Student: The target is a cupin domain-containing protein from an unclassified Dysgonomonas.

Target sequence: MFYKSTDNVTPHKHLNEQSGYVISGKYKLISGEKEYFLSEGDTYSIPANTEHSLQIIKAGEVVDVLSPIRQDYL

Starting nanobody: QVQLQESGGGLVQAGGSLRLSCTYSGQTSRVAAFGWFRQAPGKERETVATIIVKVDRPQYADAVKGRFTISRDNAKDTVYLEMNSLKPEDTAVYYCASILASPVLNSKYNWGQGTQVTVSS

Folding the sequences together gives this model.
Amino acid sequence: MFYKSTDNVTPHKHLNEQSGYVISGKYKLISGEKEYFLSEGDTYSIPANTEHSLQIIKAGEVVDVLSPIRQDYL
Amino acid sequence: QVQLQESGGGLVQAGGSLRLSCTYSGQTSRVAAFGWFRQAPGKERETVATIIVKVDRPQYADAVKGRFTISRDNAKDTVYLEMNSLKPEDTAVYYCASILASPVLNSKYNWGQGTQVTVSS
Repeated sequence: MFYKSTDNVTPHKHLNEQSGYVISGKYKLISGEKEYFLSEGDTYSIPANTEHSLQIIKAGEVVDVLSPIRQDYL
Repeated sequence: QVQLQESGGGLVQAGGSLRLSCTYSGQTSRVAAFGWFRQAPGKERETVATIIVKVDRPQYADAVKGRFTISRDNAKDTVYLEMNSLKPEDTAVYYCASILASPVLNSKYNWGQGTQVTVSS
């Protein structure tokens, strides 16, 4: 299966803080007005109410956790 | 489908310790992480700690950093949360979860039933 740039996460925000770990691949995370380039082994954190987006540079996977957990995840 | 069963909750005085256990079974080959979460009455469920299966790397919420330890024992198919220096604000139902990896910031969770931890002052 191909990953395309159209699979990127478009800019959005939410009340939940969000953090995670890059299992594989390469990503560009935009959080607030900062850019972060993420690869295997990197952790990331997105503060509450902070606009963010994600660009897939190389297809991979992340483990991504929100706190508090969204009701629809329960 | 992953089945998760928590145990080890109870009543403890502030400053005390507890160890929670979460046994897992079923289709675990796709699980990328396990985590402990908690929910106090009238509050939303929040992250406490996670552990990445591939590298056994833990992550912690700021509120528990230095006091709680998440670990795994693969021989027993169990995830632990060792809780030390407990405070009344740690009182909650604690849930274990398995977490699937996601190609985009949207990991999926499977939840256990929860175990009550009550910390008295």

Tutor: All structures and outcomes here are computed predictions, and none has been tested by experiment.

Student: Numbering each chain sequentially, what happens with leucine in place of the nanobody's Ser107, in CDR3?

Tutor: The variant scores below the parent, the starting design. Ser107 lies against the target's Asp64 and hydrogen-bonds to its backbone. With leucine, no binding pose is predicted with confidence, which suggests that this spot suits a small polar side chain better than a bulky, greasy one.

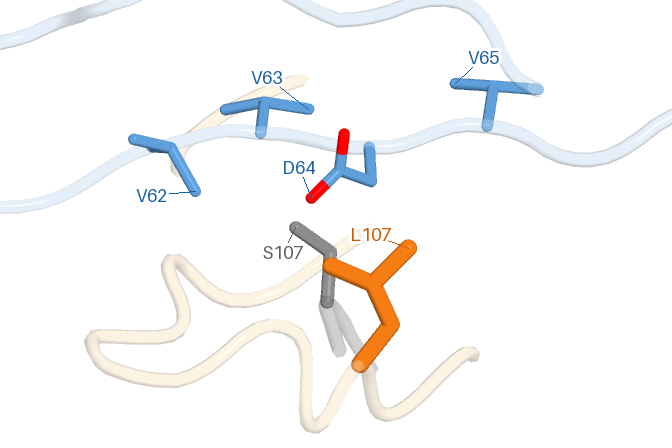
Leucine in place of Ser107 near target Val62 to Val65, with the old side chain gray, the new one orange and target residues blue. Here and below, any dashes link polar atoms that lie close in one sampled model; only those that persist from model to model count as bonds in the text.

Student: What about tryptophan in place of Ser107, with leucine in place of Gln59 in CDR2?

Tutor: That ranks far lower, again without a reliable pose. Gln59 only grazes the target's Gly20 and Thr43, so I suspect the large ring replacing serine beside Asp64, though the two effects cannot be separated.

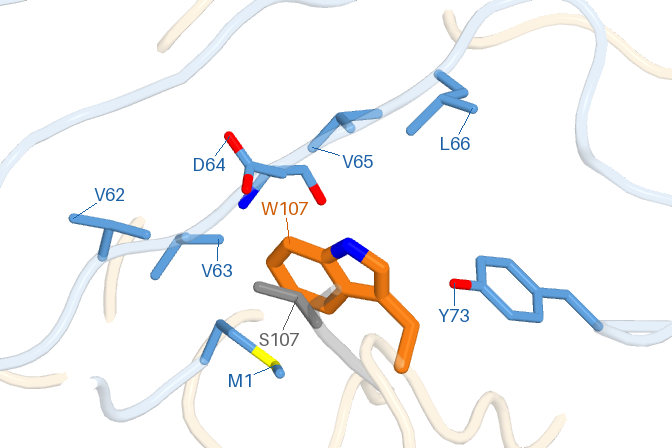
Tryptophan in place of Ser107, with target Val62 to Leu66 and Tyr73.

Student: And glycine in place of Asp56, in CDR2?

Tutor: It scores level with the parent. Neither residue makes lasting contact with the target, so the acidic side chain seems to matter little. The parent keeps Asp56.

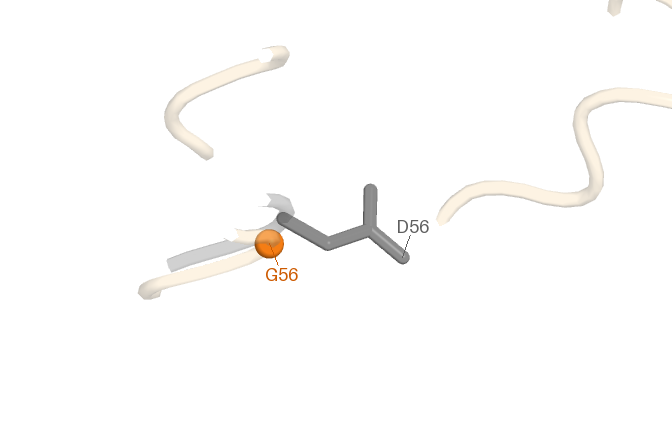
Glycine in place of Asp56, with no target residue near enough to draw.

Student: How does threonine in place of Ile52 fare, together with serine in place of Tyr109?

Tutor: This is a far poorer predicted binder, and its placement is uncertain. In the parent, CDR2's Ile52 rests on the target's Tyr21, while CDR3's Tyr109 packs against Ile69 and Tyr73 and hydrogen-bonds to the Asp64 backbone. Both substitutions remove hydrophobic surface, and either or both could be responsible.

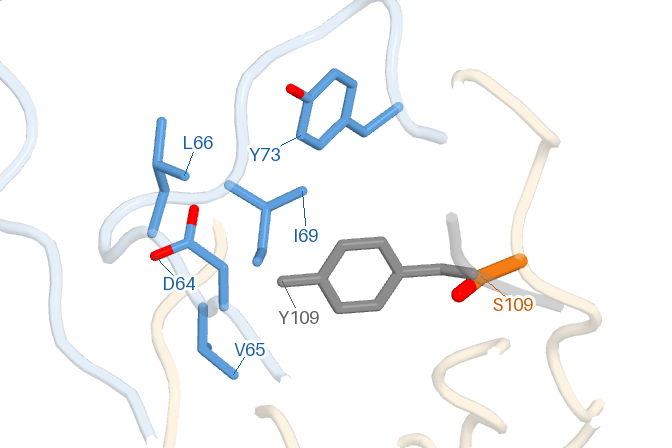
Serine in place of Tyr109, overlaid on the parent's pose, with target Asp64, Val65, Leu66, Ile69 and Tyr73.

Student: What does phenylalanine in place of Leu105, in CDR3, do?

Tutor: It is expected to enhance affinity, and this variant becomes the parent. Leucine touches the target's Tyr44, Leu54 and Asp64. Phenylalanine keeps those and also reaches Val9, His12, Gln18, Ile46 and His52, so the ring appears to fill a pocket that leucine leaves partly empty. The binder's Val104 also gains the target's Leu54, while its Ile99 loses Val63.

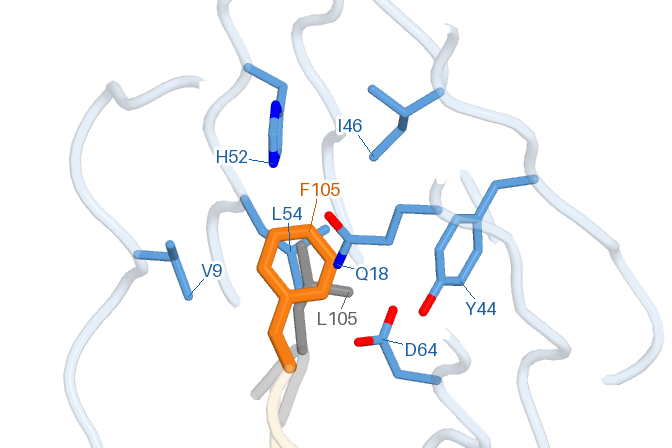
Phenylalanine in place of Leu105, among target Val9, Gln18, Tyr44, Ile46, His52, Leu54 and Asp64.

Student: Just before it in the loop, what about histidine in place of both Pro103 and Val104?

Tutor: The variant ranks lower. Pro103's backbone hydrogen-bonds to the target's Tyr27, and Val104 nestles against Val9, Leu54 and Ile56. The histidines give up Tyr27 and Leu54 but add contacts, including hydrogen bonds to the target backbone at Gly60, Lys4 and Asp7. Meanwhile the binder's Phe105 loses Val9 and His12. The new polar contacts apparently do not repay the disturbed packing.

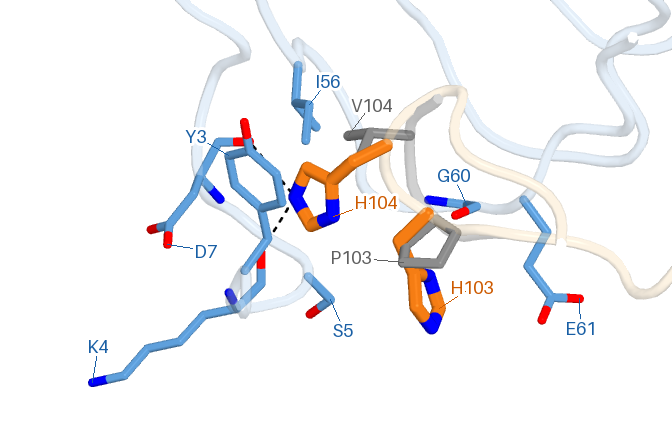
Histidine in place of Pro103 and Val104, near target Tyr3, Lys4, Ser5, Asp7, Ile56, Gly60 and Glu61.

Student: Suppose we take lysine in place of Arg57, in CDR2, and leucine in place of Phe105?

Tutor: That is expected to reduce affinity. Lysine still lies on the target's Tyr21 but lacks arginine's hydrogen bond to the Gly41 backbone. Leucine falls short of His12, Gln18, Ile46 and His52. The earlier comparison at 105 points to the missing ring, though lysine may contribute.

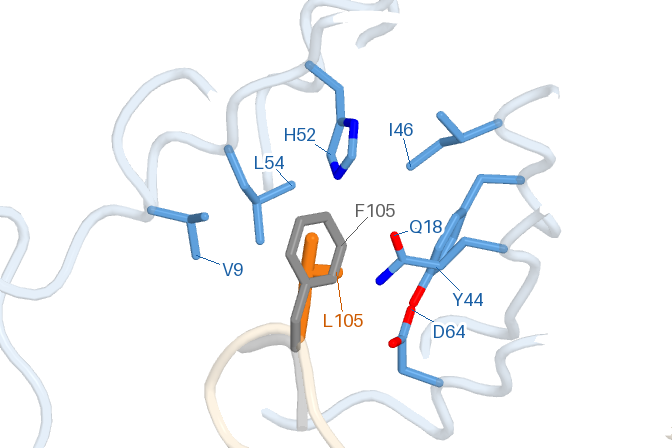
Leucine in place of Phe105, with target Val9, Gln18, Tyr44, Ile46, His52, Leu54 and Asp64.

Student: And serine in place of Pro103, with leucine in place of Val104?

Tutor: The pair scores below the parent. Serine loses the bond to the target's Tyr27, and leucine, although hydrophobic, keeps no steady hold on valine's partners. The binder's Phe105 trades Val9 and His12 for Tyr27 and Val62. Perhaps rigid proline and compact valine together shape the loop that seats the ring.

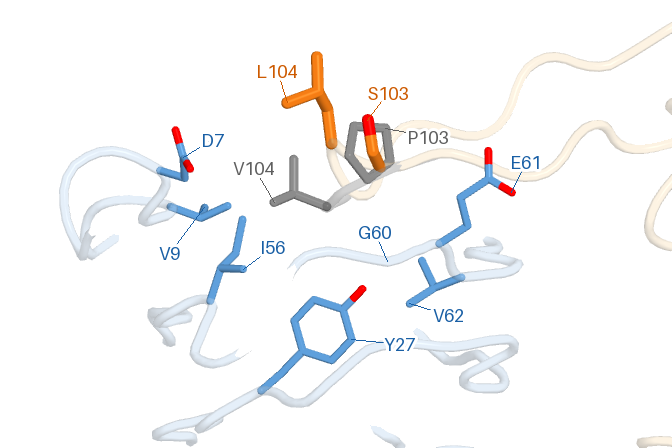
Leucine in place of Val104 and serine in place of Pro103, near target Val9, Tyr27, Ile56 and Gly60 to Val62.

Student: What comes of proline in place of Arg57, with glutamine in place of Ser107?

Tutor: They rank far lower. Proline gives up the target's Tyr21 and Gly41. Glutamine retains the Asp64 backbone bond and adds Tyr73, but the binder's Ala33 and Ile52 lose Val63, and its Pro103 loses Tyr27. Proline may distort CDR2, or the longer glutamine may displace CDR3.

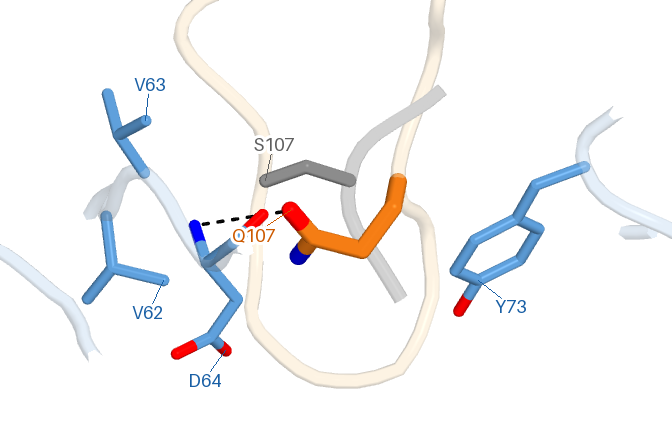
Glutamine in place of Ser107, beside target Val62, Val63, Asp64 and Tyr73.

Student: How about phenylalanine in place of Arg57, with threonine in place of Leu100 in CDR3?

Tutor: This is a better predicted binder, and both substitutions pass into the new parent. Phe57 gives up the bond to the target's Gly41 but packs against Tyr21 and Thr43, plausibly a good surface for a flat ring. Leu100 has no steady contact, and threonine only brushes Val62. The binder's Ser107 gains a hydrogen bond to the Val62 backbone, while Phe105 loses His12. Neither substitution can take the credit alone.

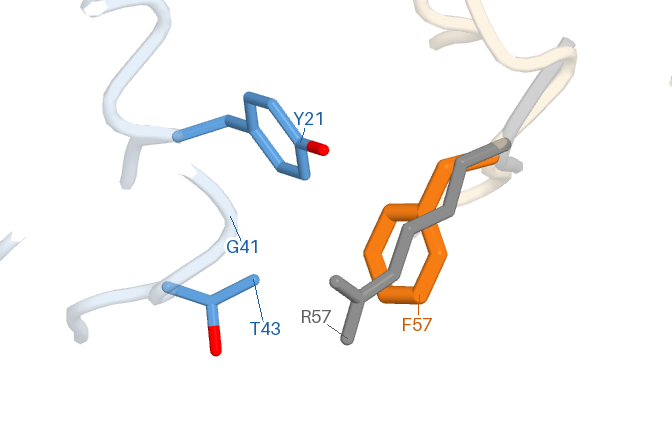
Phenylalanine in place of Arg57, with target Tyr21, Gly41 and Thr43.

Student: What about glutamate in place of Ser102, in CDR3?

Tutor: The ranking hardly moves, so serine stays. Either residue pairs with the target's Val62 through a hydrogen bond between backbones, which probably explains the tolerance. The binder's Phe105 gains Ile46, and its Ser107 loses the bond to Val62.

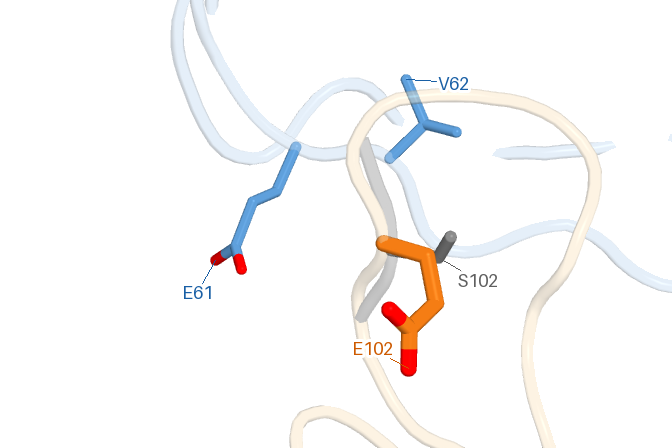
Glutamate in place of Ser102, beside target Glu61 and Val62.

Student: And asparagine in place of Ile52?

Tutor: It scores below the parent. Isoleucine spans the target's Tyr21 and Val63, whereas asparagine keeps only Tyr21. The binder's Lys54 gains a salt bridge to Glu40 and a bond to the Ile23 backbone, and its Gln59 bonds to the Gly20 backbone. These seem not to offset putting a polar amide on a hydrophobic patch.

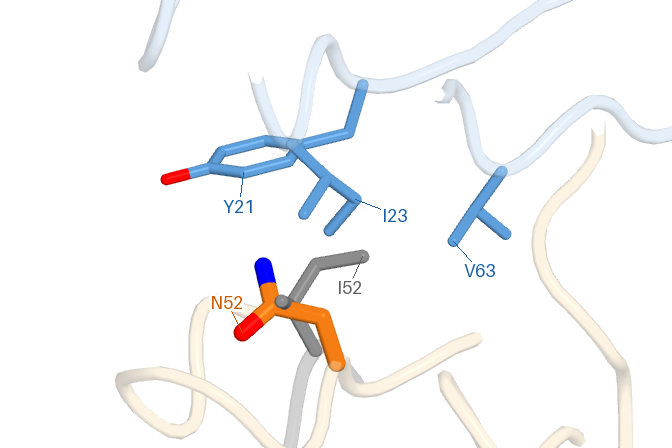
Asparagine in place of Ile52, with target Tyr21, Ile23 and Val63.

Student: What does leucine in place of Phe105 do alone in this parent?

Tutor: It makes a poorer predicted binder. Leucine holds the target's Tyr44, Leu54 and Asp64 but loses Val9, Gln18 and His52. The binder's Val104 also slips off Leu54, though its Asn106 gains a hydrogen bond to Tyr73. With no accompanying substitution, this supports the idea that the pocket favors the larger ring.

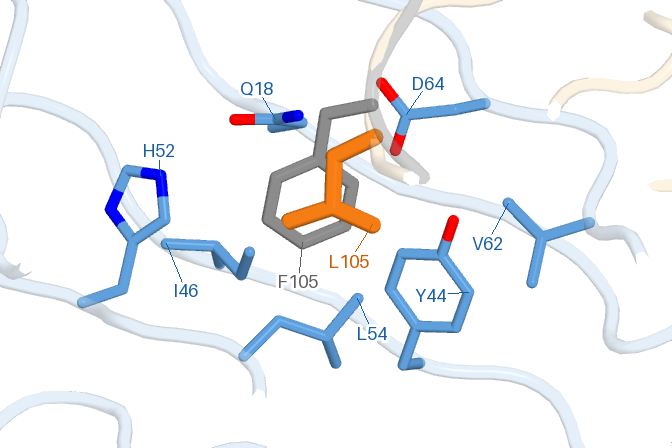
Leucine in place of Phe105, among target Gln18, Tyr44, Ile46, His52, Leu54, Val62 and Asp64.

Student: How does arginine in place of Tyr109 compare?

Tutor: It ranks lower. Tyrosine's bond to the target's Asp64 backbone and its packing on Ile69 and Tyr73 give way to glancing contacts. The binder's framework loosens too, with Phe37 and Thr47 losing Val65 and Arg45 losing Leu74. A flexible, charged chain seems a weak substitute for a ring that both packs and hydrogen-bonds.

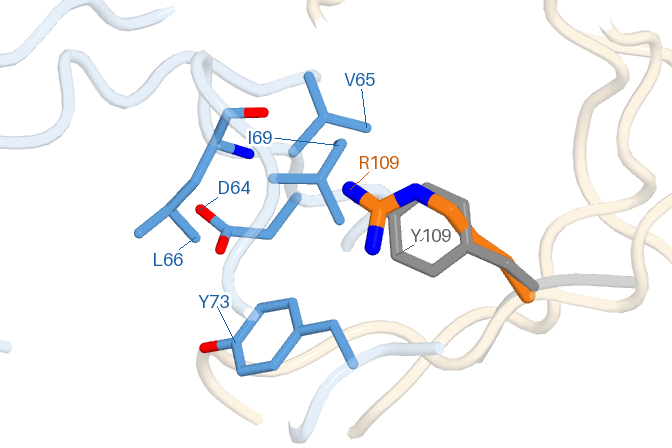
Arginine in place of Tyr109, with target Asp64, Val65, Leu66, Ile69 and Tyr73.

Student: And glutamine in place of Phe105?

Tutor: That is expected to reduce affinity greatly. Glutamine loses the ring's pocket contacts and merely skims the target's His12 and Tyr73. The binder's Pro103 and Val104 also let go of Tyr27 and Leu54. Since leucine costs less, hydrophobic character seems to matter here as well as size.

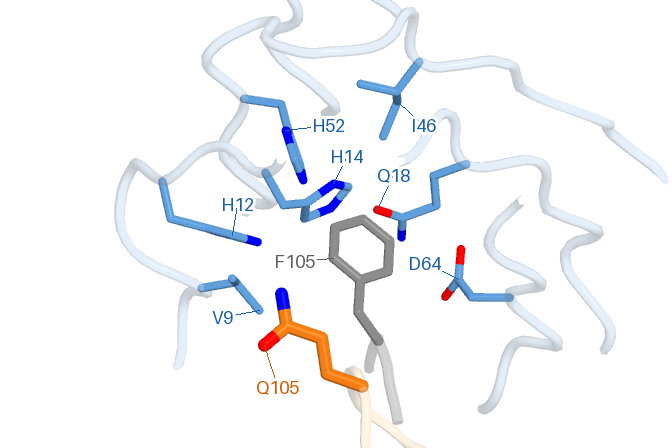
Glutamine in place of Phe105, near target Val9, His12, His14, Gln18, Ile46, His52 and Asp64.

Student: What about proline in place of Val55, in CDR2, with glutamate in place of Ser102?

Tutor: The variant scores about the same, and the parent is retained. Valine and proline both just graze the target's Tyr21, and glutamate preserves the backbone pairing with Val62. The binder's Arg30 gains a salt bridge to Glu61 while its Ser107 loses the bond to Val62, with no clear net effect.

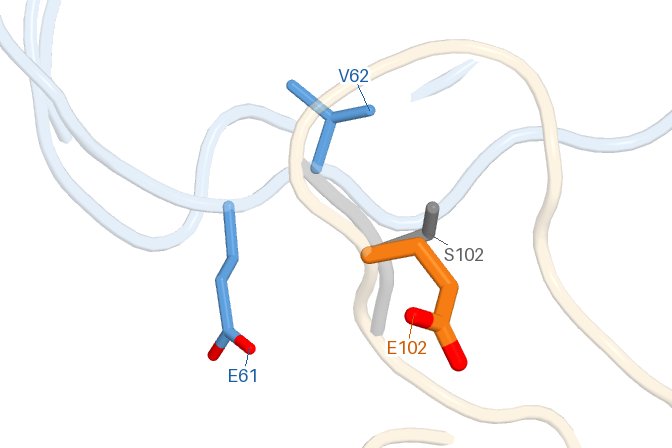
Glutamate in place of Ser102, next to target Glu61 and Val62.

Student: Which design is best overall, then?

Tutor: The one with phenylalanine in place of both Arg57 and Leu105, and threonine in place of Leu100. It ranks far higher than the starting nanobody, and its interface is predicted with moderate confidence.

Final sequence: QVQLQESGGGLVQAGGSLRLSCTYSGQTSRVAAFGWFRQAPGKERETVATIIVKVDFPQYADAVKGRFTISRDNAKDTVYLEMNSLKPEDTAVYYCASITASPVFNSKYNWGQGTQVTVSS

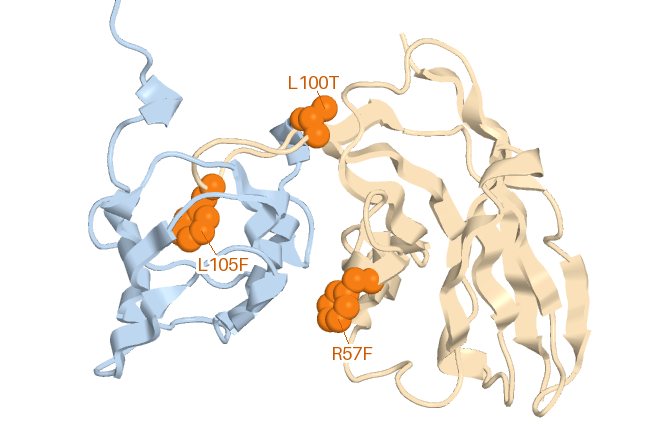
The whole final complex, with the target pale blue, the binder pale orange and the side chains that differ from the start as orange spheres.

Student: What does this target want from a binder?

Tutor: The predictions favor an aromatic ring at binder position 105, filling the target pocket lined by Val9, Gln18, Tyr44, His52, Leu54 and Asp64. The binder's Pro103 and Val104 appear to seat that ring, although they are only varied together.

Along the target's Val62 to Asp64 strand, they favor backbone pairing from binder position 102, a small serine at 107, and tyrosine at 109, which also packs on Ile69 and Tyr73. In CDR2, hydrophobic Ile52 suits the target's Tyr21 and Val63. Phe57 fits against Tyr21 and Thr43, though its benefit cannot be separated from that of Thr100. The framework's Phe37, Glu44, Arg45, Thr47 and Trp111 cover the target from Val65 to Ile69, plus Tyr73 and Leu74, but are never varied.

The binder tolerates the changes tried at 55, 56 and 102. The predictions argue against bulk at 107, a smaller or polar residue at 105, replacing the ring at 109, and trading hydrophobic packing at 52 or 104 for extra polar contacts.